# Minibinder design against a DUF302 domain-containing protein

The target is a DUF302 domain-containing protein from Alphaproteobacteria.

Target sequence: MQPKSTRYQIAVLAMEPLDAAVDRGEDDVHPQTCTETSVTRSIISQRKISVDHIRIECSAKLEDVKATLEKLVPQLDPSIAEMLRNRDREKVEWLQDHGPKLFLFLIRNHGSLLEIVGRPRKAYQYEIGNQITASRMTRHDIRSALYAPLRIVLYEDDRGLAIFEYDRPSSLFGQFADDRVTEVGLELDETLKGVLLRAGDAIG

Starting binder: MSEVEQLIEALRDLREQAEQTTDEDELLNIGWQALQAEDMFQISPDKNDELKAEFEAAYDEVFDVAKEQGAKGRAQ

Modelled complex:
């Protein structure tokens, strides 16, 4: 039985049409090759992108860094999720102004299965984000949803010290060439870095 | 029974299953199912502190048993 599909909450607060800059493959079609065929097939387009990969070598041990990170970034409370689902504009604006900038959506223990096969390694994947912040990007370019929430790995080196790795948000979100989206990515760069640096030094 | 309580019962069943095998593939499948239960738990709206503690204990016990059983299988 497959696990349930993601319970990823999609907060569609406001959506604008996507910009016309999206590449639409142009049919180089001879009329005879295009006529009468009712079957359409998916079209694949491919391009390479460059991202800035960030590695933070922390000064504290993994367990202390993990505990500190989980204090600094609150888990998304069901009452907050309900508020967002109800699309209460006043409550959403309150959360923007007074609430946490980042929430823990999911923590996945990637090391647990390795323990079963006798290869213990402490490794955690975090999904960290804010649906209100994400909507500031997806309203301009829905493809932004590909990188929201942010993904970070936390693991330990040979000395037990923590290491964070992640891709810089602005390099991911900047690929869509929309300043409104890139600006949010730049804000996330600093917000995420600040939280991870504080956690990495165990400053709660 | 709430969704979280159902997840806790599933973890207890997985622990019992792990006790009955030293086959590594079966133990990995049990571990995988426990990880899926954790994903569902994290997004569940029905959590309180008591259920959270109970879930975490049941979750840890699955992996404690699976690790021990895996080690037994490798020692043979």

Every structure and binding outcome here comes from a prediction model, and none has been measured.

1. Q: If Glu24His + Arg74Gln goes into the binder, is the predicted complex more or less stable? A: Less stable. On the binder's second helix, His24 touches target Val117 as the glutamate did. On the third, Arg74 had a hydrogen bond to the backbone of target Ile116 and rested against Val117, while the shorter glutamine holds neither. That lost reach is a likely cause, though the replacements come together. The starting binder remains the working design.

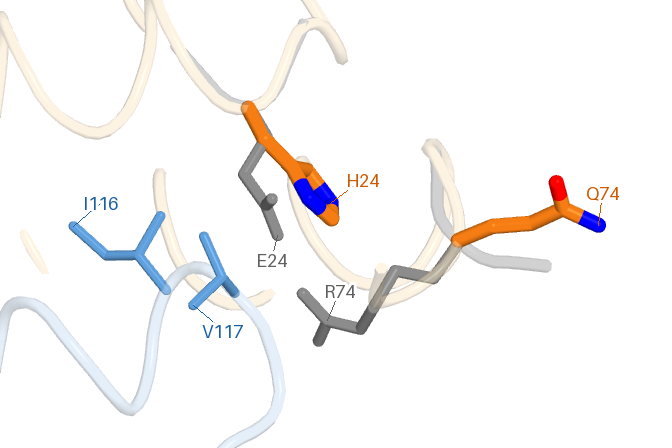
Arg74Gln and Glu24His near target Ile116 and Val117, with old side chains gray, new ones orange and target residues blue. The close-ups each come from a single predicted structure, whose polar contacts are dashed; the discussion ignores those that don't recur across predictions.

2. Q: Quick one: does Leu35Met + Ile43Gln + Gly70Ala make the binder bind better in the model? A: Yes, predicted binding goes up. Flexible Met35 keeps the leucine's contact with target Leu113 and also reaches target Arg108. Ala70 sets a methyl group against target Ile116, which glycine only grazed, while position 43 stays marginal. Binder Lys67 gains a salt bridge to target Glu115. No replacement can claim the credit alone, and all three enter the working design.

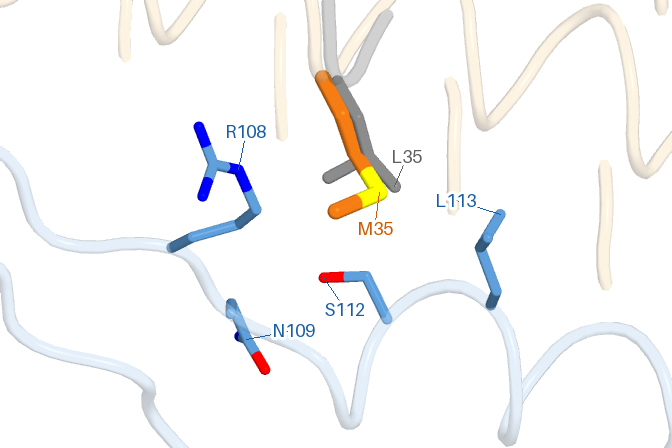
Leu35Met beside target Arg108, Asn109, Ser112 and Leu113.

3. Q: Is Glu38Met + Gln69Asn expected to help or hurt? A: It helps. Binder Glu38 only brushed target Ile107, and neither new residue has a lasting contact, so direct contacts don't explain the gain. Nearby, binder Asp39 and Gln43 settle against target Arg108 and Leu106 respectively, hinting at an indirect effect. Both replacements are kept.

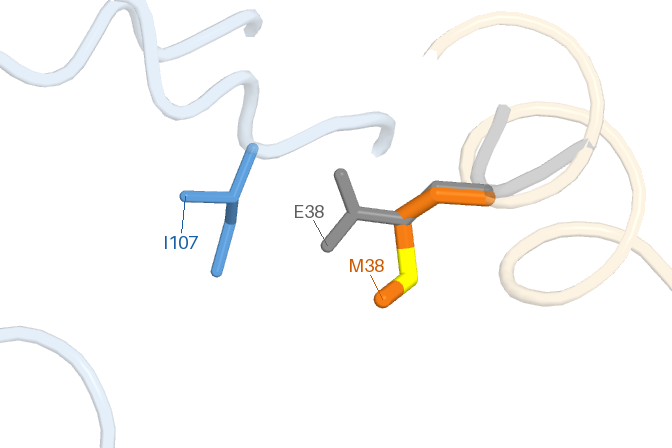
Glu38Met near target Ile107.

4. Q: May I ask whether Gln42Asp + Phe63Ile is bad news for predicted binding? A: Yes, very bad news. Asp42 retains the hydrogen bond to the backbone of target Ile107 but no longer packs against that residue. Ile63 touches target Ser112 but loses Ile116, which the larger aromatic ring covered. Binder Asp64 also ends up near the like charge of target Glu115. Both shortened side chains may contribute, and the pair is dropped.

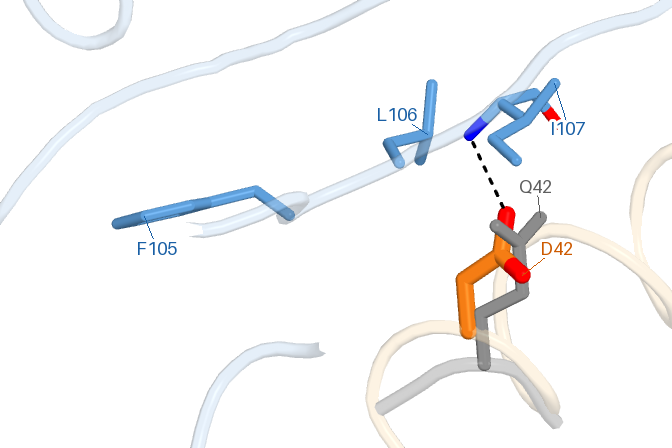
Gln42Asp alongside target Phe105, Leu106 and Ile107.

5. Q: Can you say whether Glu24Leu + Pro45Leu + Arg74Met raises modelled binding? A: It doesn't; it lowers it. Leu24 and the loop residue Leu45 simply keep the existing contacts, with target Val117 and Pro78 respectively. Met74 cannot donate arginine's hydrogen bond to the backbone of target Ile116, and binder Lys67 loses its salt bridge. Greasier side chains apparently fail to repay those polar losses. The working design stands.

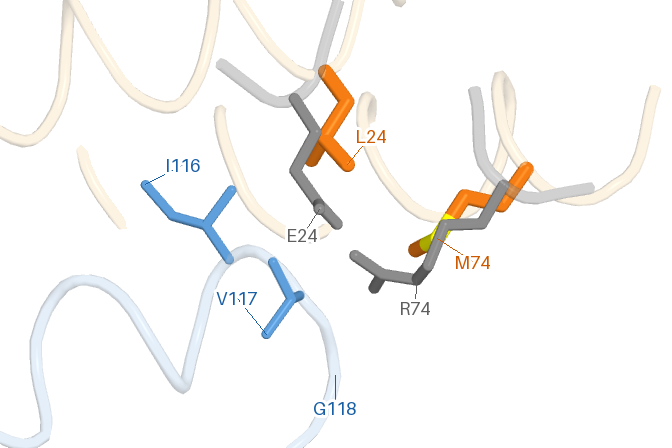
Glu24Leu and Arg74Met near target Ile116, Val117 and Gly118.

6. Q: With Met40Arg + Arg74Ile, is the computed complex more or less stable? A: Less stable. Binder Met40 lay against target Pro3, a nonpolar contact that arginine gives up. Ile74 loses the hydrogen bond to target Ile116 and finds nothing in its place, and the binder shifts. Either loss could matter, and neither replacement is kept.

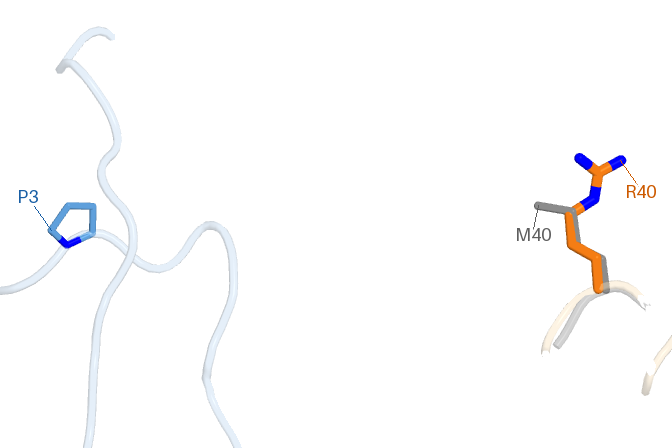
Met40Arg near target Pro3.

7. Q: Does Gln6Met + Leu27Ile + Gln43Gly give better predicted binding? A: No, it binds far worse in the model. Binder position 6 stays off the interface, and Ile27 makes firmer contact with target Ile116. Gly43, however, gives up the glutamine's packing against target Leu106 and its hydrogen bond to the backbone of target Phe105. The pose moves, and binder Asp39 loses packing too. Glycine, which also tends to weaken helices, is the main suspect. The set is discarded.

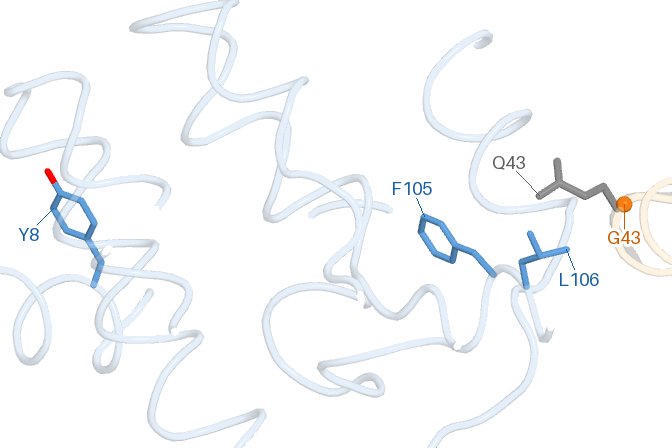
Gln43Gly facing target Tyr8, Phe105 and Leu106.

8. Q: Does Ala70Val help or hurt in the prediction? A: It hurts. Valine touches target Ile116 as alanine did, but the binder shifts, and its Arg74 switches its backbone hydrogen bond from target Ile116 to Val117. Binder Gln43 and Lys67 lose packing as well. The branched side chain is probably too bulky for this close approach between helices, so Ala70 stays.

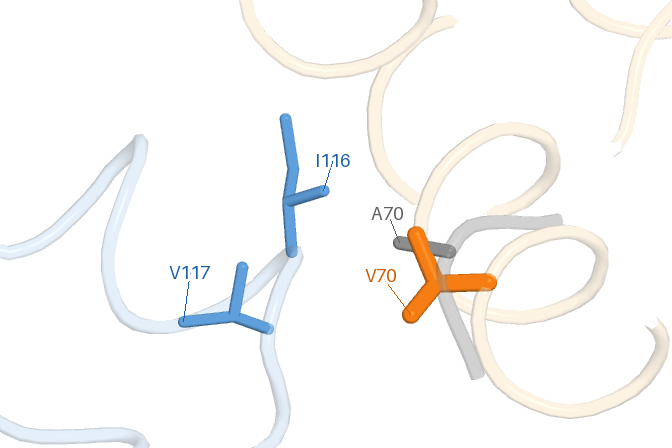
Ala70Val next to target Ile116 and Val117.

9. Q: Would you mind telling me whether Gln43Leu is bad news for modelled binding? A: No, it's good news. Leucine gives up the hydrogen bond to the backbone of target Phe105 but keeps the packing against target Leu106, in an adjusted pose. A nonpolar side chain plausibly suits this hydrophobic strand better. Shape may count too, since the original isoleucine hardly reached Leu106. Leu43 joins the working design.

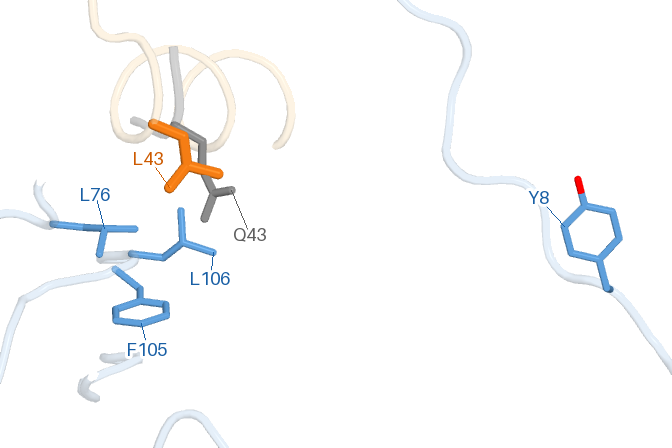
Gln43Leu among target Tyr8, Leu76, Phe105 and Leu106.

10. Q: Does Phe63Val + Ala70Met raise expected binding? A: It doesn't; it lowers it sharply. Binder Phe63 lay across target Ser112, Leu113 and Ile116, whereas valine only skims that helix. Met70 adds contact with target Val117, but binder Arg74 again moves its hydrogen bond from target Ile116 to Val117. A gap at 63 and crowding at 70 could both be involved. The pair is set aside.

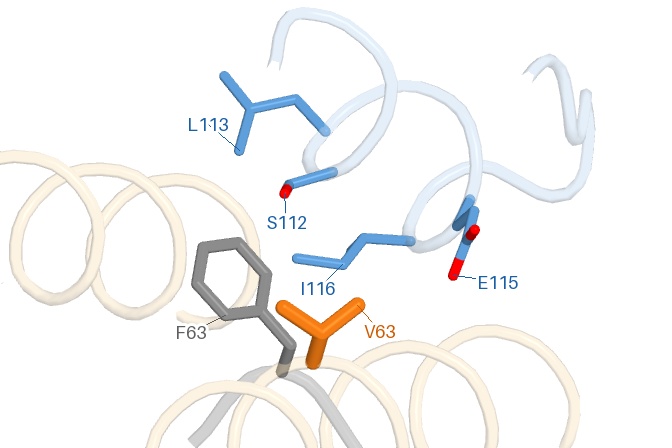
Phe63Val opposite target Ser112, Leu113, Glu115 and Ile116.

11. Q: If the binder takes Gln42Ala + Lys67Phe, is the modelled complex more or less stable? A: Much less stable. Ala42 cannot make glutamine's hydrogen bond to the backbone of target Ile107, and it scarcely reaches target Leu106. Phe67 still touches target Glu115 but has no charge for a salt bridge. Polar anchors vanish from both contacting helices, which likely explains the drop. The working design is unchanged.

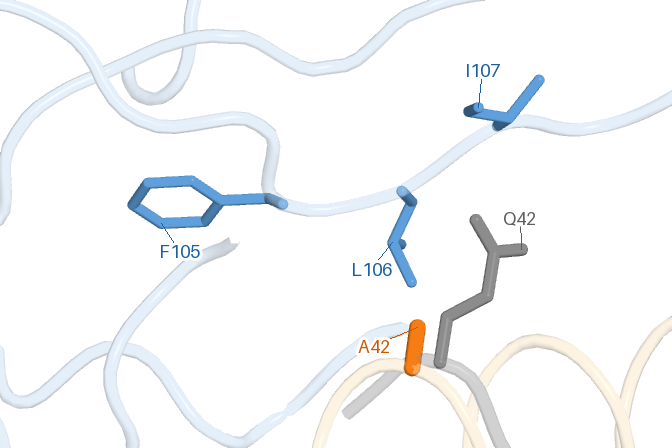
Gln42Ala beside target Phe105, Leu106 and Ile107.

12. Q: Briefly, does Lys67Arg + Ala70Ser + Arg74Thr improve computed binding? A: No, it comes out worse. Arg67 preserves the salt bridge to target Glu115 and adds contact with target Ile116, while Ser70 forms a hydrogen bond to that isoleucine's backbone. Thr74 loses touch with the target, and the pose shifts. The new contacts seemingly don't compensate for losing Arg74, and none of the replacements carries forward.

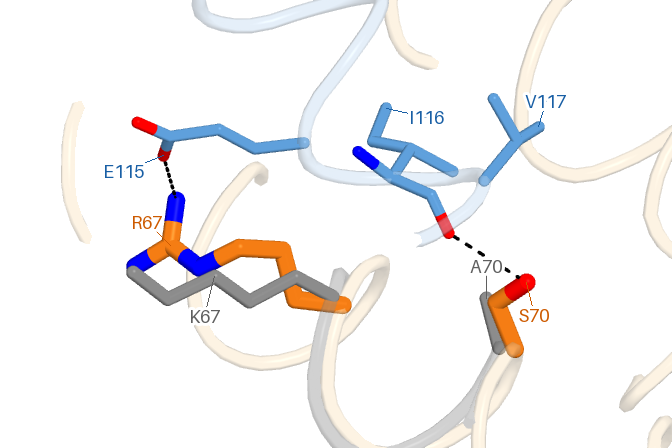
Lys67Arg and Ala70Ser by target Glu115, Ile116 and Val117.

13. Q: Is Asp39Glu predicted to help or hurt? A: It hurts. Glutamate keeps the salt bridge to target Arg108 but no longer packs against it. Binder Met35, Leu43 and Pro45 also lose their packing with target Arg108, Leu106 and Pro78 respectively. The charge is the same, so the extra length probably disturbs the fit along the second helix. Asp39 stays.

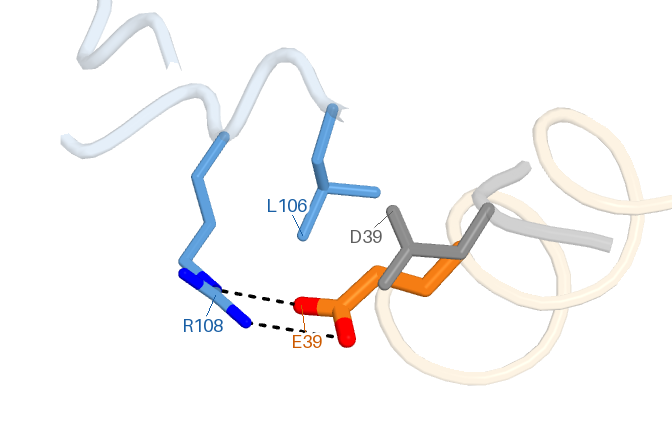
Asp39Glu with target Leu106 and Arg108.

14. Q: Might I ask whether Ala10Leu + Gln33Leu + Ala66Ile is bad news in the prediction? A: Yes, very bad news. The model cannot place this binder with confidence, so there are no reliable new contacts to read. Binder Ala66 sat against target Ile116, where isoleucine may not fit. Ala10 and Gln33 had no regular target contact, but replacing them could disturb the binder's own fold. All three are left behind.

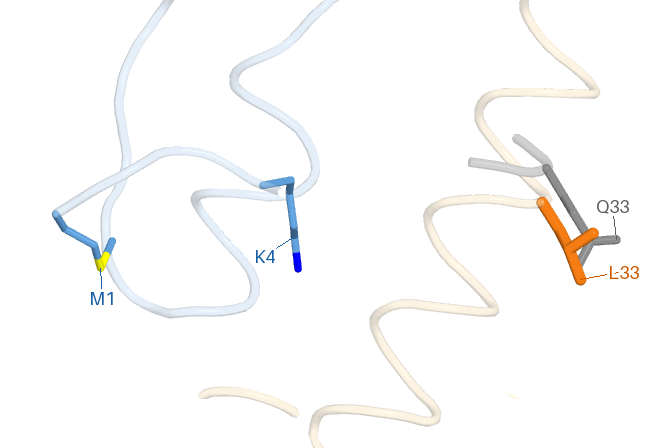
Gln33Leu with target Met1 and Lys4.

15. Q: Would you say Ala10Trp + Gln33Glu + Met35Tyr raises predicted binding? A: It doesn't; it lowers it a great deal. Tyr35 forms hydrogen bonds to the backbone of target Asn109 and Leu113, but loses methionine's contact with target Arg108. The pose shifts and binder Pro45 leaves target Pro78. Trp10 and Glu33 make no lasting target contact. Bulk at 35 or strain within the binder may be responsible, and the working design stays put.

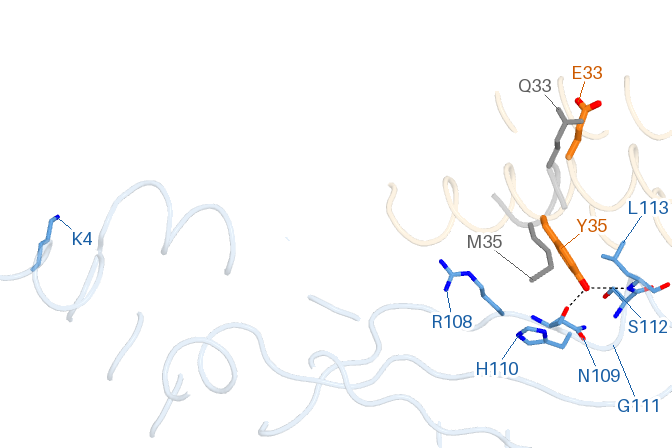
Met35Tyr and Gln33Glu with target Lys4 and the stretch from Arg108 to Leu113.

16. Q: With Leu28Met + Trp32Phe, is the complex expected to be more or less stable? A: Less stable. Met28 keeps the leucine's contacts with target Leu113 and Val117 and adds Ile116. Phe32 touches target Leu113 as tryptophan did, while binder Met35 loses target Arg108. These modest changes don't clearly explain the decline, and the pair is not adopted.

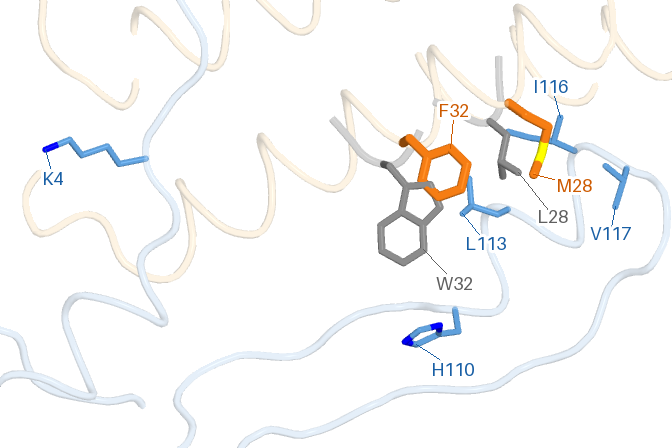
Leu28Met and Trp32Phe near target Lys4, His110, Leu113, Ile116 and Val117.

The best design overall is candidate 9, which carries Leu35Met + Glu38Met + Ile43Leu + Gln69Asn + Gly70Ala relative to the start. It has a confidently modelled interface and is predicted to bind far better than the starting binder.

Final binder: MSEVEQLIEALRDLREQAEQTTDEDELLNIGWQAMQAMDMFQLSPDKNDELKAEFEAAYDEVFDVAKENAAKGRAQ

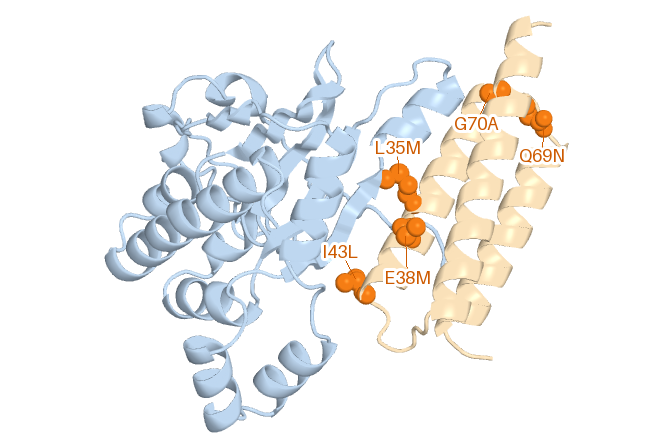
The final complex, with the target pale blue, the binder pale orange and side chains that differ from the start as orange spheres.

So what does this target want? On its helical patch of Leu113, Ile116 and Val117, the predictions favor hydrophobic cover from binder Leu28, Trp32, Met35 and a large ring at Phe63, with Glu24 at the edge. Small alanines at binder positions 66 and 70 leave room for target Ile116. Along the target's strand, they favor binder Leu43 against Leu106, Gln42 bonding to the Ile107 backbone, and the short acid Asp39 paired with Arg108. Binder Lys67 supplies a positive charge for target Glu115, and long Arg74 reaches the backbone of target Ile116.

The clearest things to avoid, each tested alone, are valine at binder position 70 and glutamate at 39. Evidence from combined replacements also argues against shrinking 42, 43 or 63, enlarging 10 or 66, putting tyrosine at 35, removing the charge at 67, or giving up Arg74. An added contact is not enough in these predictions if the surrounding fit suffers.